# Side-chain swaps in a minibinder against FlgN

The target is the flagellar protein FlgN, from a bacterium of the Terrabacteria group. Its binding site is a helical surface that mixes hydrophobic patches with charged side chains, many of them arginines.

Target sequence: MHMGSTAGQLRQILERELAIHRELLRLARSRHLLLKQGRFDEAADLAVLEAAYIVTLRELEARRRQLRHKTSTTVPDVATFTRQIATLVRGLGAVERANRTLWSERVLAPALAAIASASTSQAQARLN

The starting design is a minibinder of 63 residues in two helices: MDLEEVLALHDALILALYVYFKGNHGSPSHREVLEKLAEVFKLFDEYAATLARRYEEEDEEDE

Folding the sequences together gives this model.
């Protein structure tokens, strides 16, 4: 019944955050592979799962901040969790940097060129 | 930097990807989405470092 102690609640939140960061890294790696293969619709489908995880993560952080604000109690294994989370987040940063490069070269630049071409073609047609 | 703001940036990146890939490519309305997405990508390099540092700094608060 006392699973709801402040220290216990903070530990449970950190455990969930760690699991979510693992999933976000896995999904970012999957999106990288899909982008390399030009499977853009499947990459977009992963975004639904990623968005749901991010919403949950924001809710968990808000609850964790509230609980920490109301108490000076420390979680015994905080360093274990926060260090593992930080490692996963840095890995995510590296993967998303690679994803940004692929996206910029294979999606953004061609899309902007196509938009510019469509505008030019309409102007040309009006003159003809 | 507020952790909620950093997570909101990640959320915005993911949402913009979804809208772009599921939407009608080449329309004028997609230009604004593309420009927003490019802006979010430029900020993303600091996102991960900021988030990781915020988690690590939590241990230092026990000092």
């Amino acid at each position: 019944m006392h699973m709801g102690s402040t220290a216990g609640q903070l530990r449970q939140i950190l455990e969930r955050e760690l699991a979510i960061h693992r999933e976000l890294l896995r999904l970012a790696r999957s999106r990288h592979l899909l982008l390399k293969q030009g499977r853009f619709d499947e990459a977009a489908d992963l975004a639904v799962l990623e968005a749901a995880y991010i919403v949950t993560l924001r809710e968990l952080e808000a609850r964790r901040r509230q609980l920490r604000h109301k108490t000076s109690t420390t979680v015994p294994d905080v360093a274990t969790f926060t260090r593992q989370i930080a490692t996963l987040v840095r890995g995510l940063g590296a993967v998303e940097r690679a994803n940004r490069t692929l996206w910029s070269e294979r999606v953004l630049a061609p899309a902007l060129a196509a938009i510019a071409s469509a505008s030019t073609s309409q102007a040309q047609a009006r003159l003809n | 930097m507020d952790l909620e703001e950093v997570l909101a940036l990640h959320d915005a990146l993911i949402l913009a990807l979804y809208v772009y890939f599921k939407g009608n490519h080449g329309s004028p309305s997609h230009r604004e989405v593309l420009e927003k997405l490019a802006e979010v990508f430029k900020l993303f390099d600091e996102y991960a470092a900021t988030l990781a540092r915020r988690y690590e700094e939590e241990d230092e608060e026990d000092e």

Binder helix 1 lies along the target from about Leu35 to Glu61, while helix 2 follows the stretch from Ala79 to Leu108. All structures and changes in binding described here come from computation, and none from experiment. Each round is built on the running best and compared with it. Swaps come in pairs, so an outcome belongs to both.

## Round 1: Ala38→Lys and Tyr55→Asp

This pair is expected to reduce affinity sharply, and is dropped. Binder Tyr55 hydrogen-bonds to target Glu17 and His21 and rests against Thr82 and Ile85, while binder Ala38 only grazes target Leu108. The variant cannot be placed reliably. Aspartate would plausibly forfeit the ring's packing and bring negative charge near Glu17.

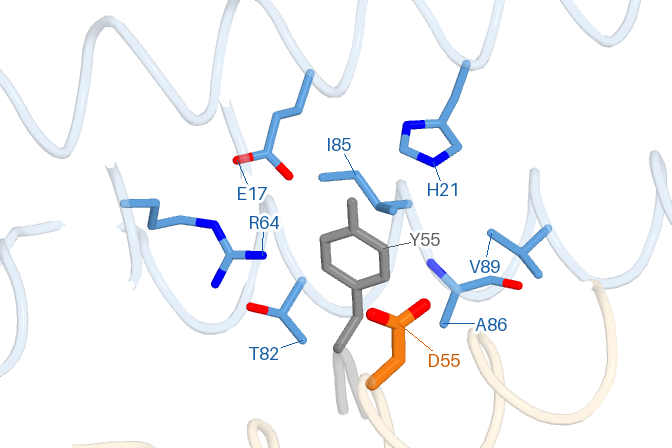
Tyr55→Asp near target Glu17, His21, Thr82 and Ile85, with the old side chain gray, the new one orange and target residues blue. Each close-up shows one of several predicted models, with close polar atoms joined by dashes; some don't hold up in repeat predictions, and the text doesn't count them.

## Round 2: Ile14→Met and Asp45→Glu

Expected affinity is about unchanged, so the starting design stays. Binder Met14 keeps isoleucine's contacts with target Ala47, Glu50 and Ala51, trading Ile54 for Arg31. Binder Glu45 preserves the salt bridges to target Arg97 and Arg100 and adds packing on Arg97. Both swaps conserve the side chain's character.

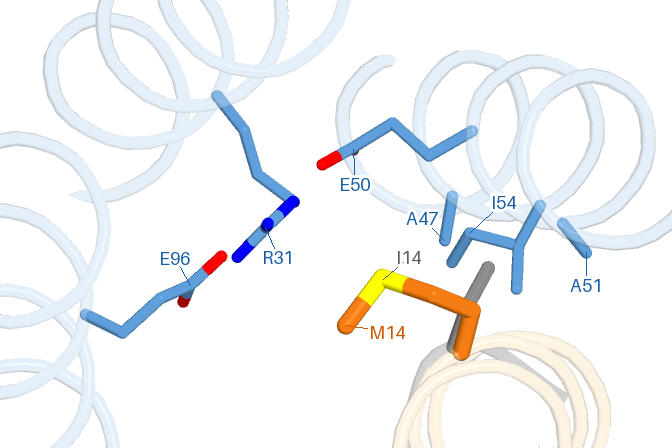
Ile14→Met among target Arg31, Ala47, Glu50, Ala51 and Ile54.

## Round 3: Glu56→His and Glu58→Arg

A large reduction in affinity is expected, and neither swap is kept. Binder Glu56 pairs with target Arg90, and binder Glu58 with target Arg64 and Arg68. No dependable pose emerges for the variant, perhaps because two acids disappear and a positive charge arrives beside arginines.

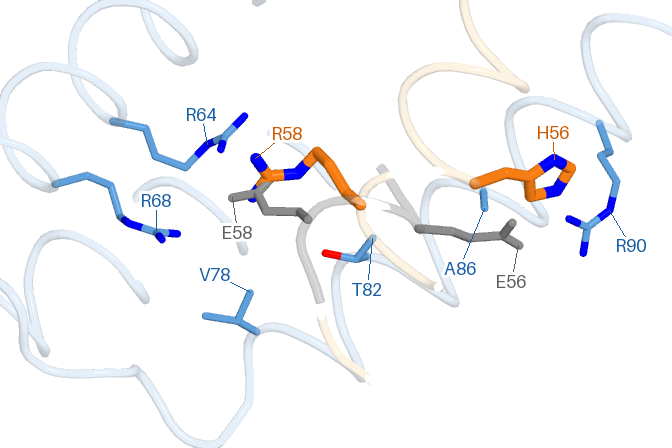
Glu56→His and Glu58→Arg with target Arg64, Arg68 and Arg90.

## Round 4: Leu37→Tyr and Asp45→Asn

These swaps are expected to reduce affinity and are set aside. Binder Leu37 sits against target Trp103, and binder Asp45 bridges to target Arg97 and Arg100. The variant's placement is uncertain, but asparagine lacks the charge for those bridges, and tyrosine may crowd the tryptophan.

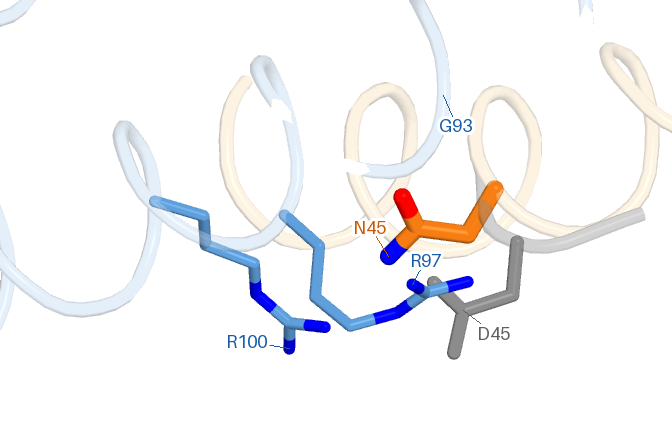
Asp45→Asn near target Gly93, Arg97 and Arg100.

## Round 5: Phe21→Asn and Leu51→Arg

Affinity is expected to fall, so the running best stands. Binder Phe21 nestles among target Leu35, Phe40, Ala44 and Trp103, and binder Leu51 touches target Val89. With both made polar, the model finds no convincing pose, likely because neither replacement suits these nonpolar partners.

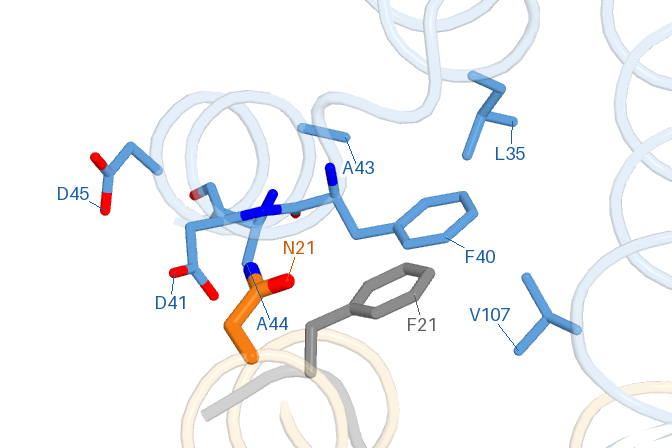
Phe21→Asn near target Leu35, Phe40 and Ala44, with the variant overlaid on the earlier pose.

## Round 6: His10→Leu and Glu61→Gln

The pair is expected to leave affinity much as it is, and is not adopted. Binder Leu10 only brushes target Ile54, where histidine packed, and binder Gln61 gives up the salt bridge to target Arg68. New contacts may compensate: binder Asp2 pairs with target Arg65, and binder Ala8 meets target Arg58.

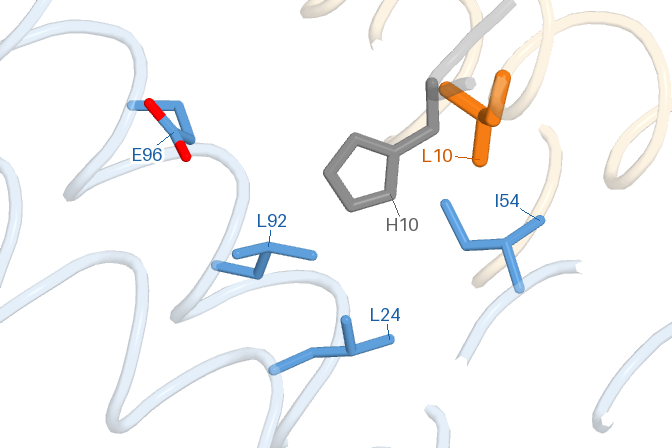
His10→Leu with target Leu24, Ile54 and Leu92.

## Round 7: Val6→Tyr and Lys42→Asp

Together these are expected to enhance affinity, and the variant becomes the running best. Binder Val6 had no lasting contact, whereas the longer tyrosine reaches target Val89. Binder Lys42 hovered near the like-charged target Arg100, with which aspartate now forms a salt bridge. Either change could help. Elsewhere, binder Glu4 gains a bridge to target Arg58, and binder Tyr55 loses its hydrogen bond to target His21.

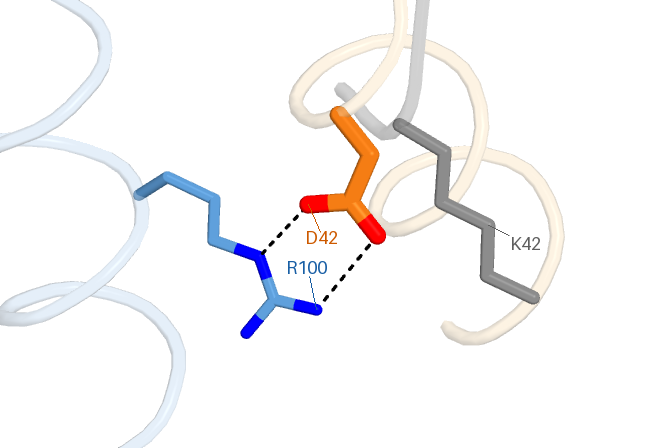
Lys42→Asp beside target Arg100.

## Round 8: Glu4→Tyr and Ala49→Gly

Here affinity is expected to drop steeply, and both swaps are discarded. Binder Tyr4 touches target Ala62 and Arg65 and hydrogen-bonds to the Ala62 backbone, but glutamate's bridge to Arg58 is gone. Binder Gly49 loses alanine's faint contact with target Arg90 and may loosen the helix. Binder Tyr6 also leaves target Val89.

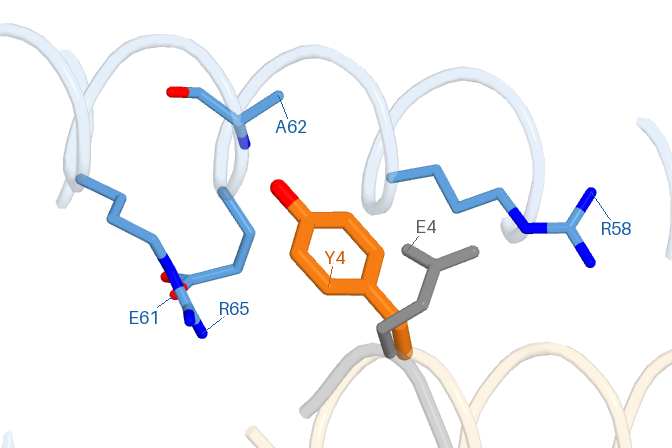
Glu4→Tyr with target Arg58, Ala62 and Arg65.

## Round 9: Leu34→Ala and Asp62→Glu

This combination is expected to enhance affinity greatly and is carried forward. Binder Ala34 retains leucine's contact with target Trp103 but not with Leu108, and binder Tyr20 now packs on Trp103 too. Binder Asp62 scarcely met target Val78, and glutamate has no stable partner. A smaller residue 34 may let the helices settle around the tryptophan, though the contacts hardly explain so large a gain.

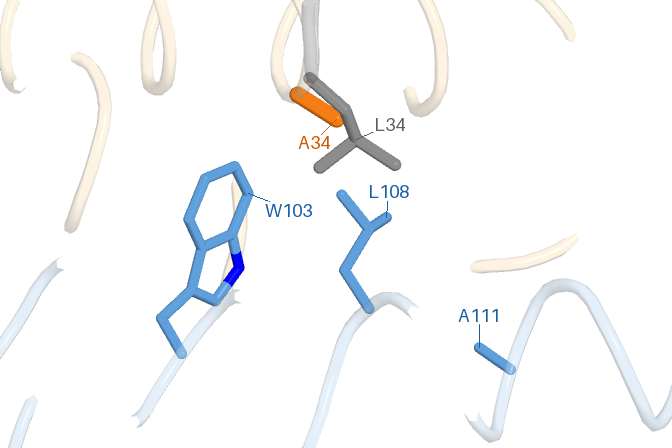
Leu34→Ala near target Trp103, Leu108 and Ala111.

## Round 10: Ala52→Leu and Arg54→Tyr

Much lower affinity is expected, so the running best is unchanged. Binder Ala52 fits against target Ala86 and Arg90, while binder Arg54 makes only glancing contact with target Glu61. The variant has no trustworthy pose. One reading is that leucine is too bulky where the helices approach so closely.

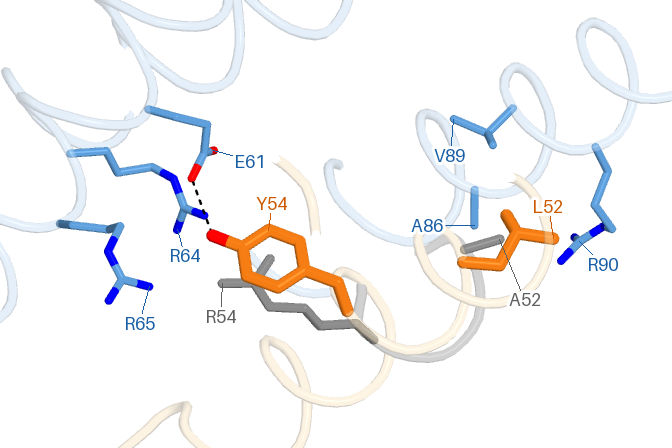
Ala52→Leu and Arg54→Tyr with target Glu61, Ala86 and Arg90.

## Round 11: Leu7→Phe and Leu37→Phe

The two swaps are expected to reduce affinity substantially and are not retained. Binder Phe7 keeps leucine's contacts with target Ile54, Leu57 and Arg58 and adds Glu61; binder Phe37 still meets target Trp103. However, binder Tyr6, Lys22 and Ala38 lose target Val89, Asp41 and Trp103, respectively. The rings may prop the surfaces apart.

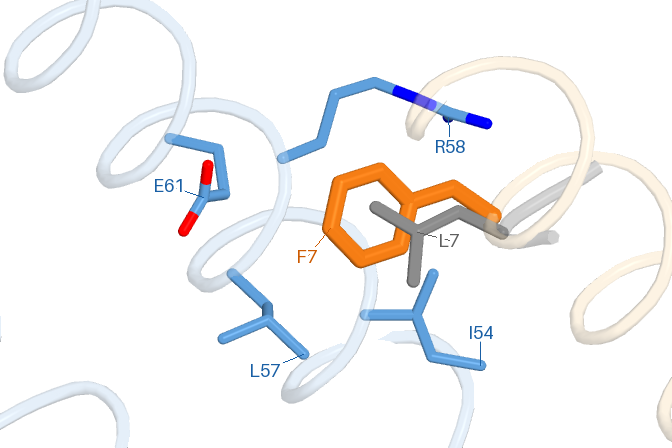
Leu7→Phe against target Ile54, Leu57, Arg58 and Glu61.

## Round 12: Tyr6→Leu and Ile14→Val

A marked loss of affinity is expected, and the pair is dropped. Binder Leu6 lacks tyrosine's contact with target Val89. Binder Val14 holds target Glu50 and Ile54 but exchanges Ala51 for Ala47. Binder His10 and Leu13 also lose target Leu24 and Glu96, suggesting that the smaller side chains leave helix 1 less well seated.

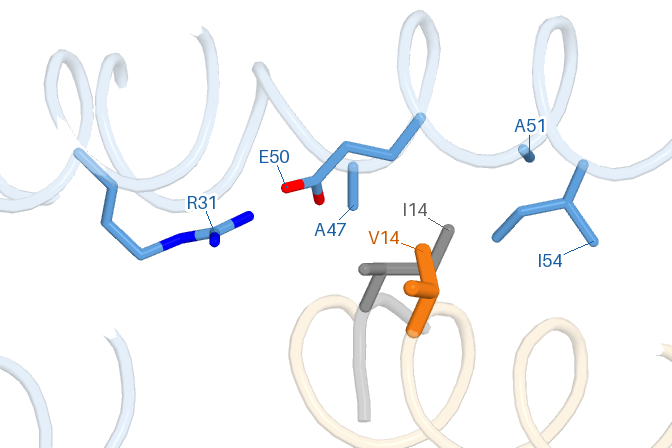
Ile14→Val among target Ala47, Glu50, Ala51 and Ile54.

## Round 13: Phe21→Met and Glu56→Leu

These changes are expected to reduce affinity severely and go no further. Binder Phe21 contacts target Leu35, Phe40, Trp103 and Val107, and binder Glu56 bridges to target Arg90. The variant's pose is unresolved. Flexible methionine may be a poor substitute for a flat ring, and leucine cannot pair with arginine.

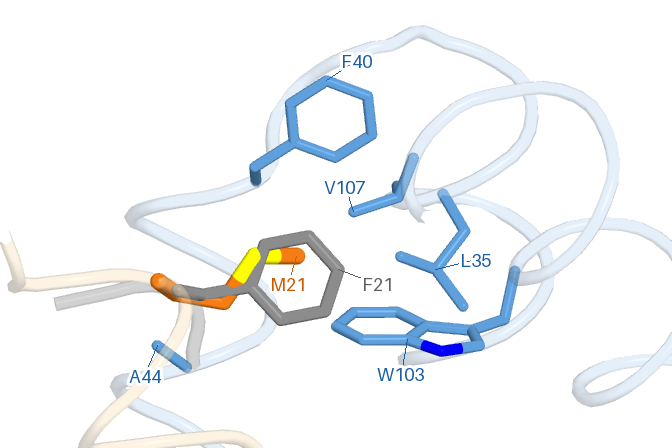
Phe21→Met with target Leu35, Phe40, Trp103 and Val107.

## Round 14: Asp45→Arg and Leu51→Phe

Affinity is expected to decline strongly, leaving the running best in place. Binder Arg45 loses aspartate's bridge to target Arg97 and finds no steady partner, consistent with charge repulsion. Binder Phe51 lies against target Arg58 and Glu61 instead of Val89. The bridge from binder Glu4 to target Arg58 is lost as well.

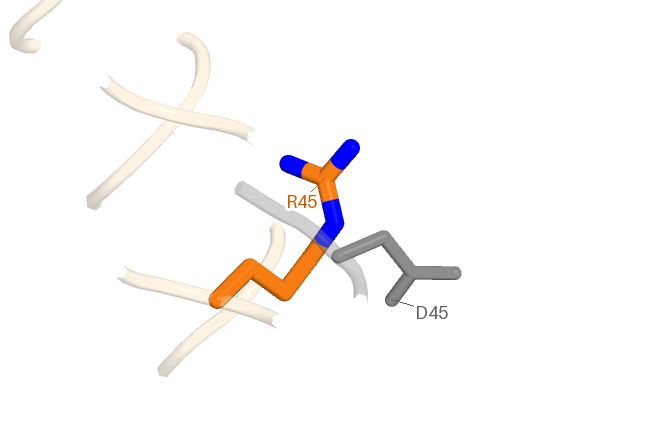
Asp45→Arg with the old binder overlaid on the new pose and no target residue near enough to draw.

## Round 15: His10→Leu and Asp45→Glu

The pair is expected to enhance affinity and gives a new running best. Binder Leu10 keeps target Ile54 and trades histidine's Leu24 contact for Leu92. Binder Glu45 maintains the bridge to target Arg97 and extends to Gly93. Each swap appeared earlier in a neutral pair, so the benefit may depend on their combination or on the other residues present.

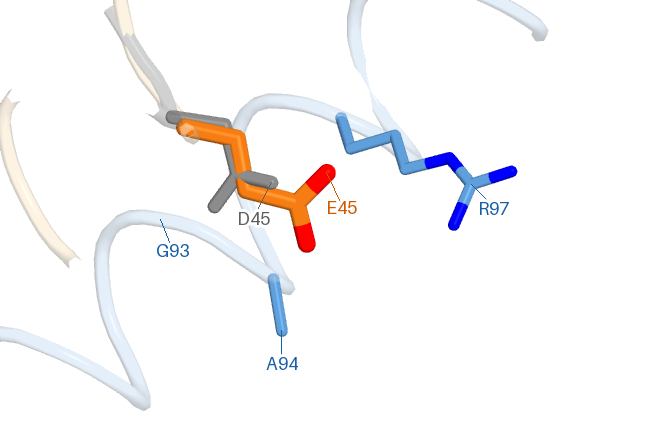
Asp45→Glu beside target Gly93, Ala94 and Arg97.

## Round 16: Leu13→Gln and Phe21→Arg

A major reduction in affinity is expected, and both swaps are left behind. Binder Leu13 leans on target Glu96, and binder Phe21 occupies the patch around target Phe40 and Trp103. The variant cannot be positioned with confidence, plausibly because a charge is costly to bury there.

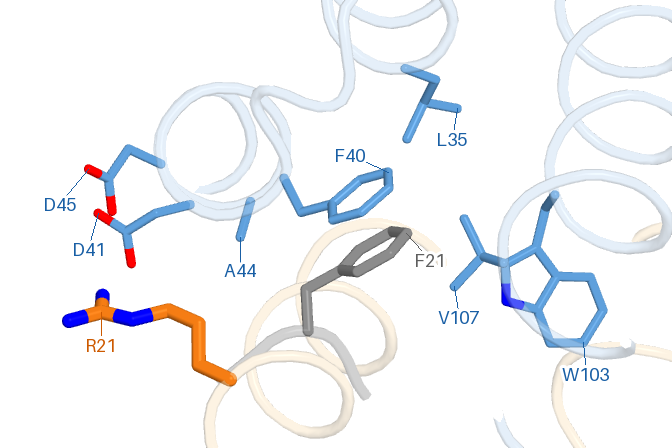
Phe21→Arg near target Leu35, Phe40, Trp103 and Val107, with the variant overlaid on the earlier pose.

## Round 17: Leu7→Lys and Ala48→Leu

Little change in affinity is expected, and the running best stays. The binder shifts, with its Lys7 touching target Ala51 in place of Ile54, Leu57 and Arg58. Binder Leu48 keeps alanine's contact with target Val89 and adds Leu92 and Gly93. Binder Leu3 picks up target Leu57 and Arg58 while binder Tyr6 and Leu10 lose packing, so gains and losses may cancel.

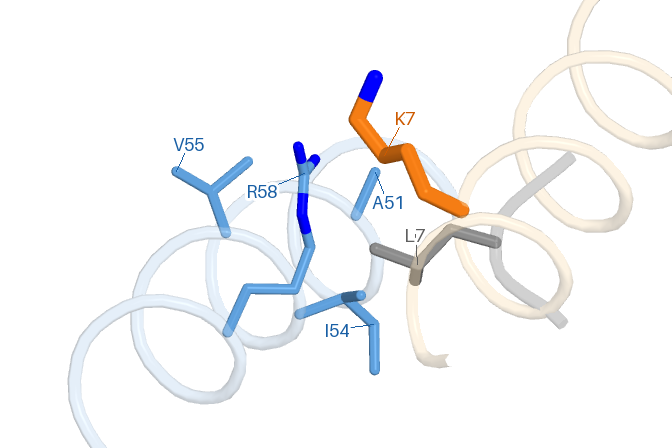
Leu7→Lys near target Ala51, Ile54 and Arg58, with the old binder overlaid on the new pose.

## Round 18: Phe41→Val and Glu45→Asp

These swaps are expected to reduce affinity heavily and are not kept. Binder Phe41 spans target Glu96, Asn99, Arg100 and Trp103, and binder Glu45 bridges to target Arg97. No reliable pose is found. Since earlier designs accommodate Asp45, losing the broad ring is the likelier cause, though it is not tested alone.

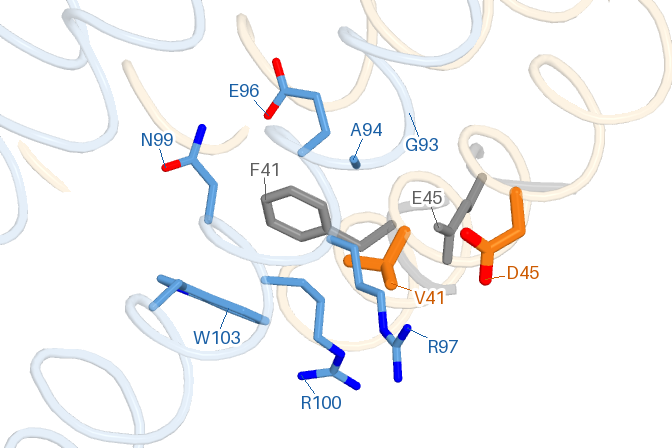
Phe41→Val and Glu45→Asp with target Glu96, Arg97, Arg100 and Trp103, the variant overlaid on the earlier pose.

## Round 19: Phe21→Arg and His30→Val

Lower affinity is expected, and the variant is set aside. The pose moves, and binder Arg21 lies against target Asp41, away from phenylalanine's hydrophobic partners. Binder residue 30 makes no lasting contact as histidine or valine, which points toward position 21 as the source of the loss.

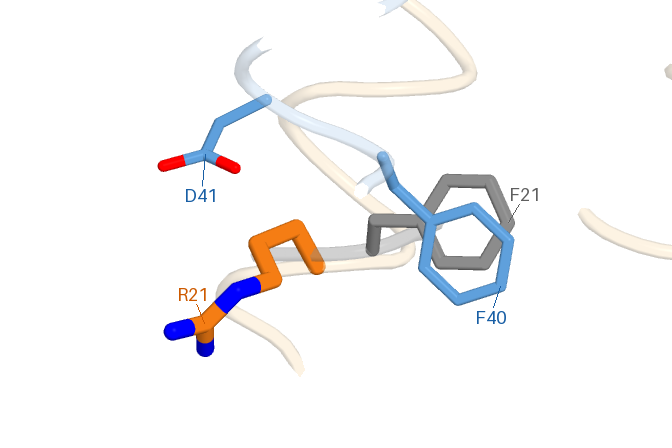
Phe21→Arg near target Phe40 and Asp41, with the old binder overlaid on the new pose.

## The overall best design

The best design comes from round 15 and carries Val6→Tyr, His10→Leu, Leu34→Ala, Lys42→Asp, Asp45→Glu and Asp62→Glu. Its interface is modelled with confidence, and its expected affinity is far above that of the start.

Final sequence: MDLEEYLALLDALILALYVYFKGNHGSPSHREVAEKLAEVFDLFEEYAATLARRYEEEDEEEE

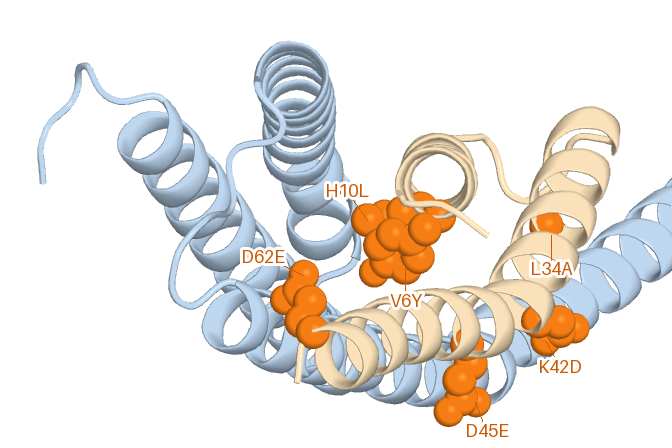
The final complex, with the target pale blue, the binder pale orange and side chains that differ from the start as orange spheres.

## What FlgN wants from a binder

The predictions favor hydrophobic packing around target Trp103. Binder Phe21 and Phe41 supply broad rings, supported by Tyr20, Leu37 and small alanines at 34 and 38. Further along, they favor binder Leu10 and Ile14 against target Ile54, Tyr6 and Leu51 against target Val89, a compact Ala52 against target Ala86, and Tyr55 over target Thr82 and Ile85.

They also favor acids facing the target's arginines: binder Glu4 and Asp11 at Arg58, Asp42 at Arg100, Glu45 at Arg97, and Glu56 at Arg90.

The changes to avoid, on these predictions, are replacing the rings at binder positions 6, 21, 41 or 55, removing the acids at 4, 45 or 56, and adding bulk at 37, 51 or 52. Because every swap has a partner, the evidence is firmest where a pattern recurs, most of all at Phe21.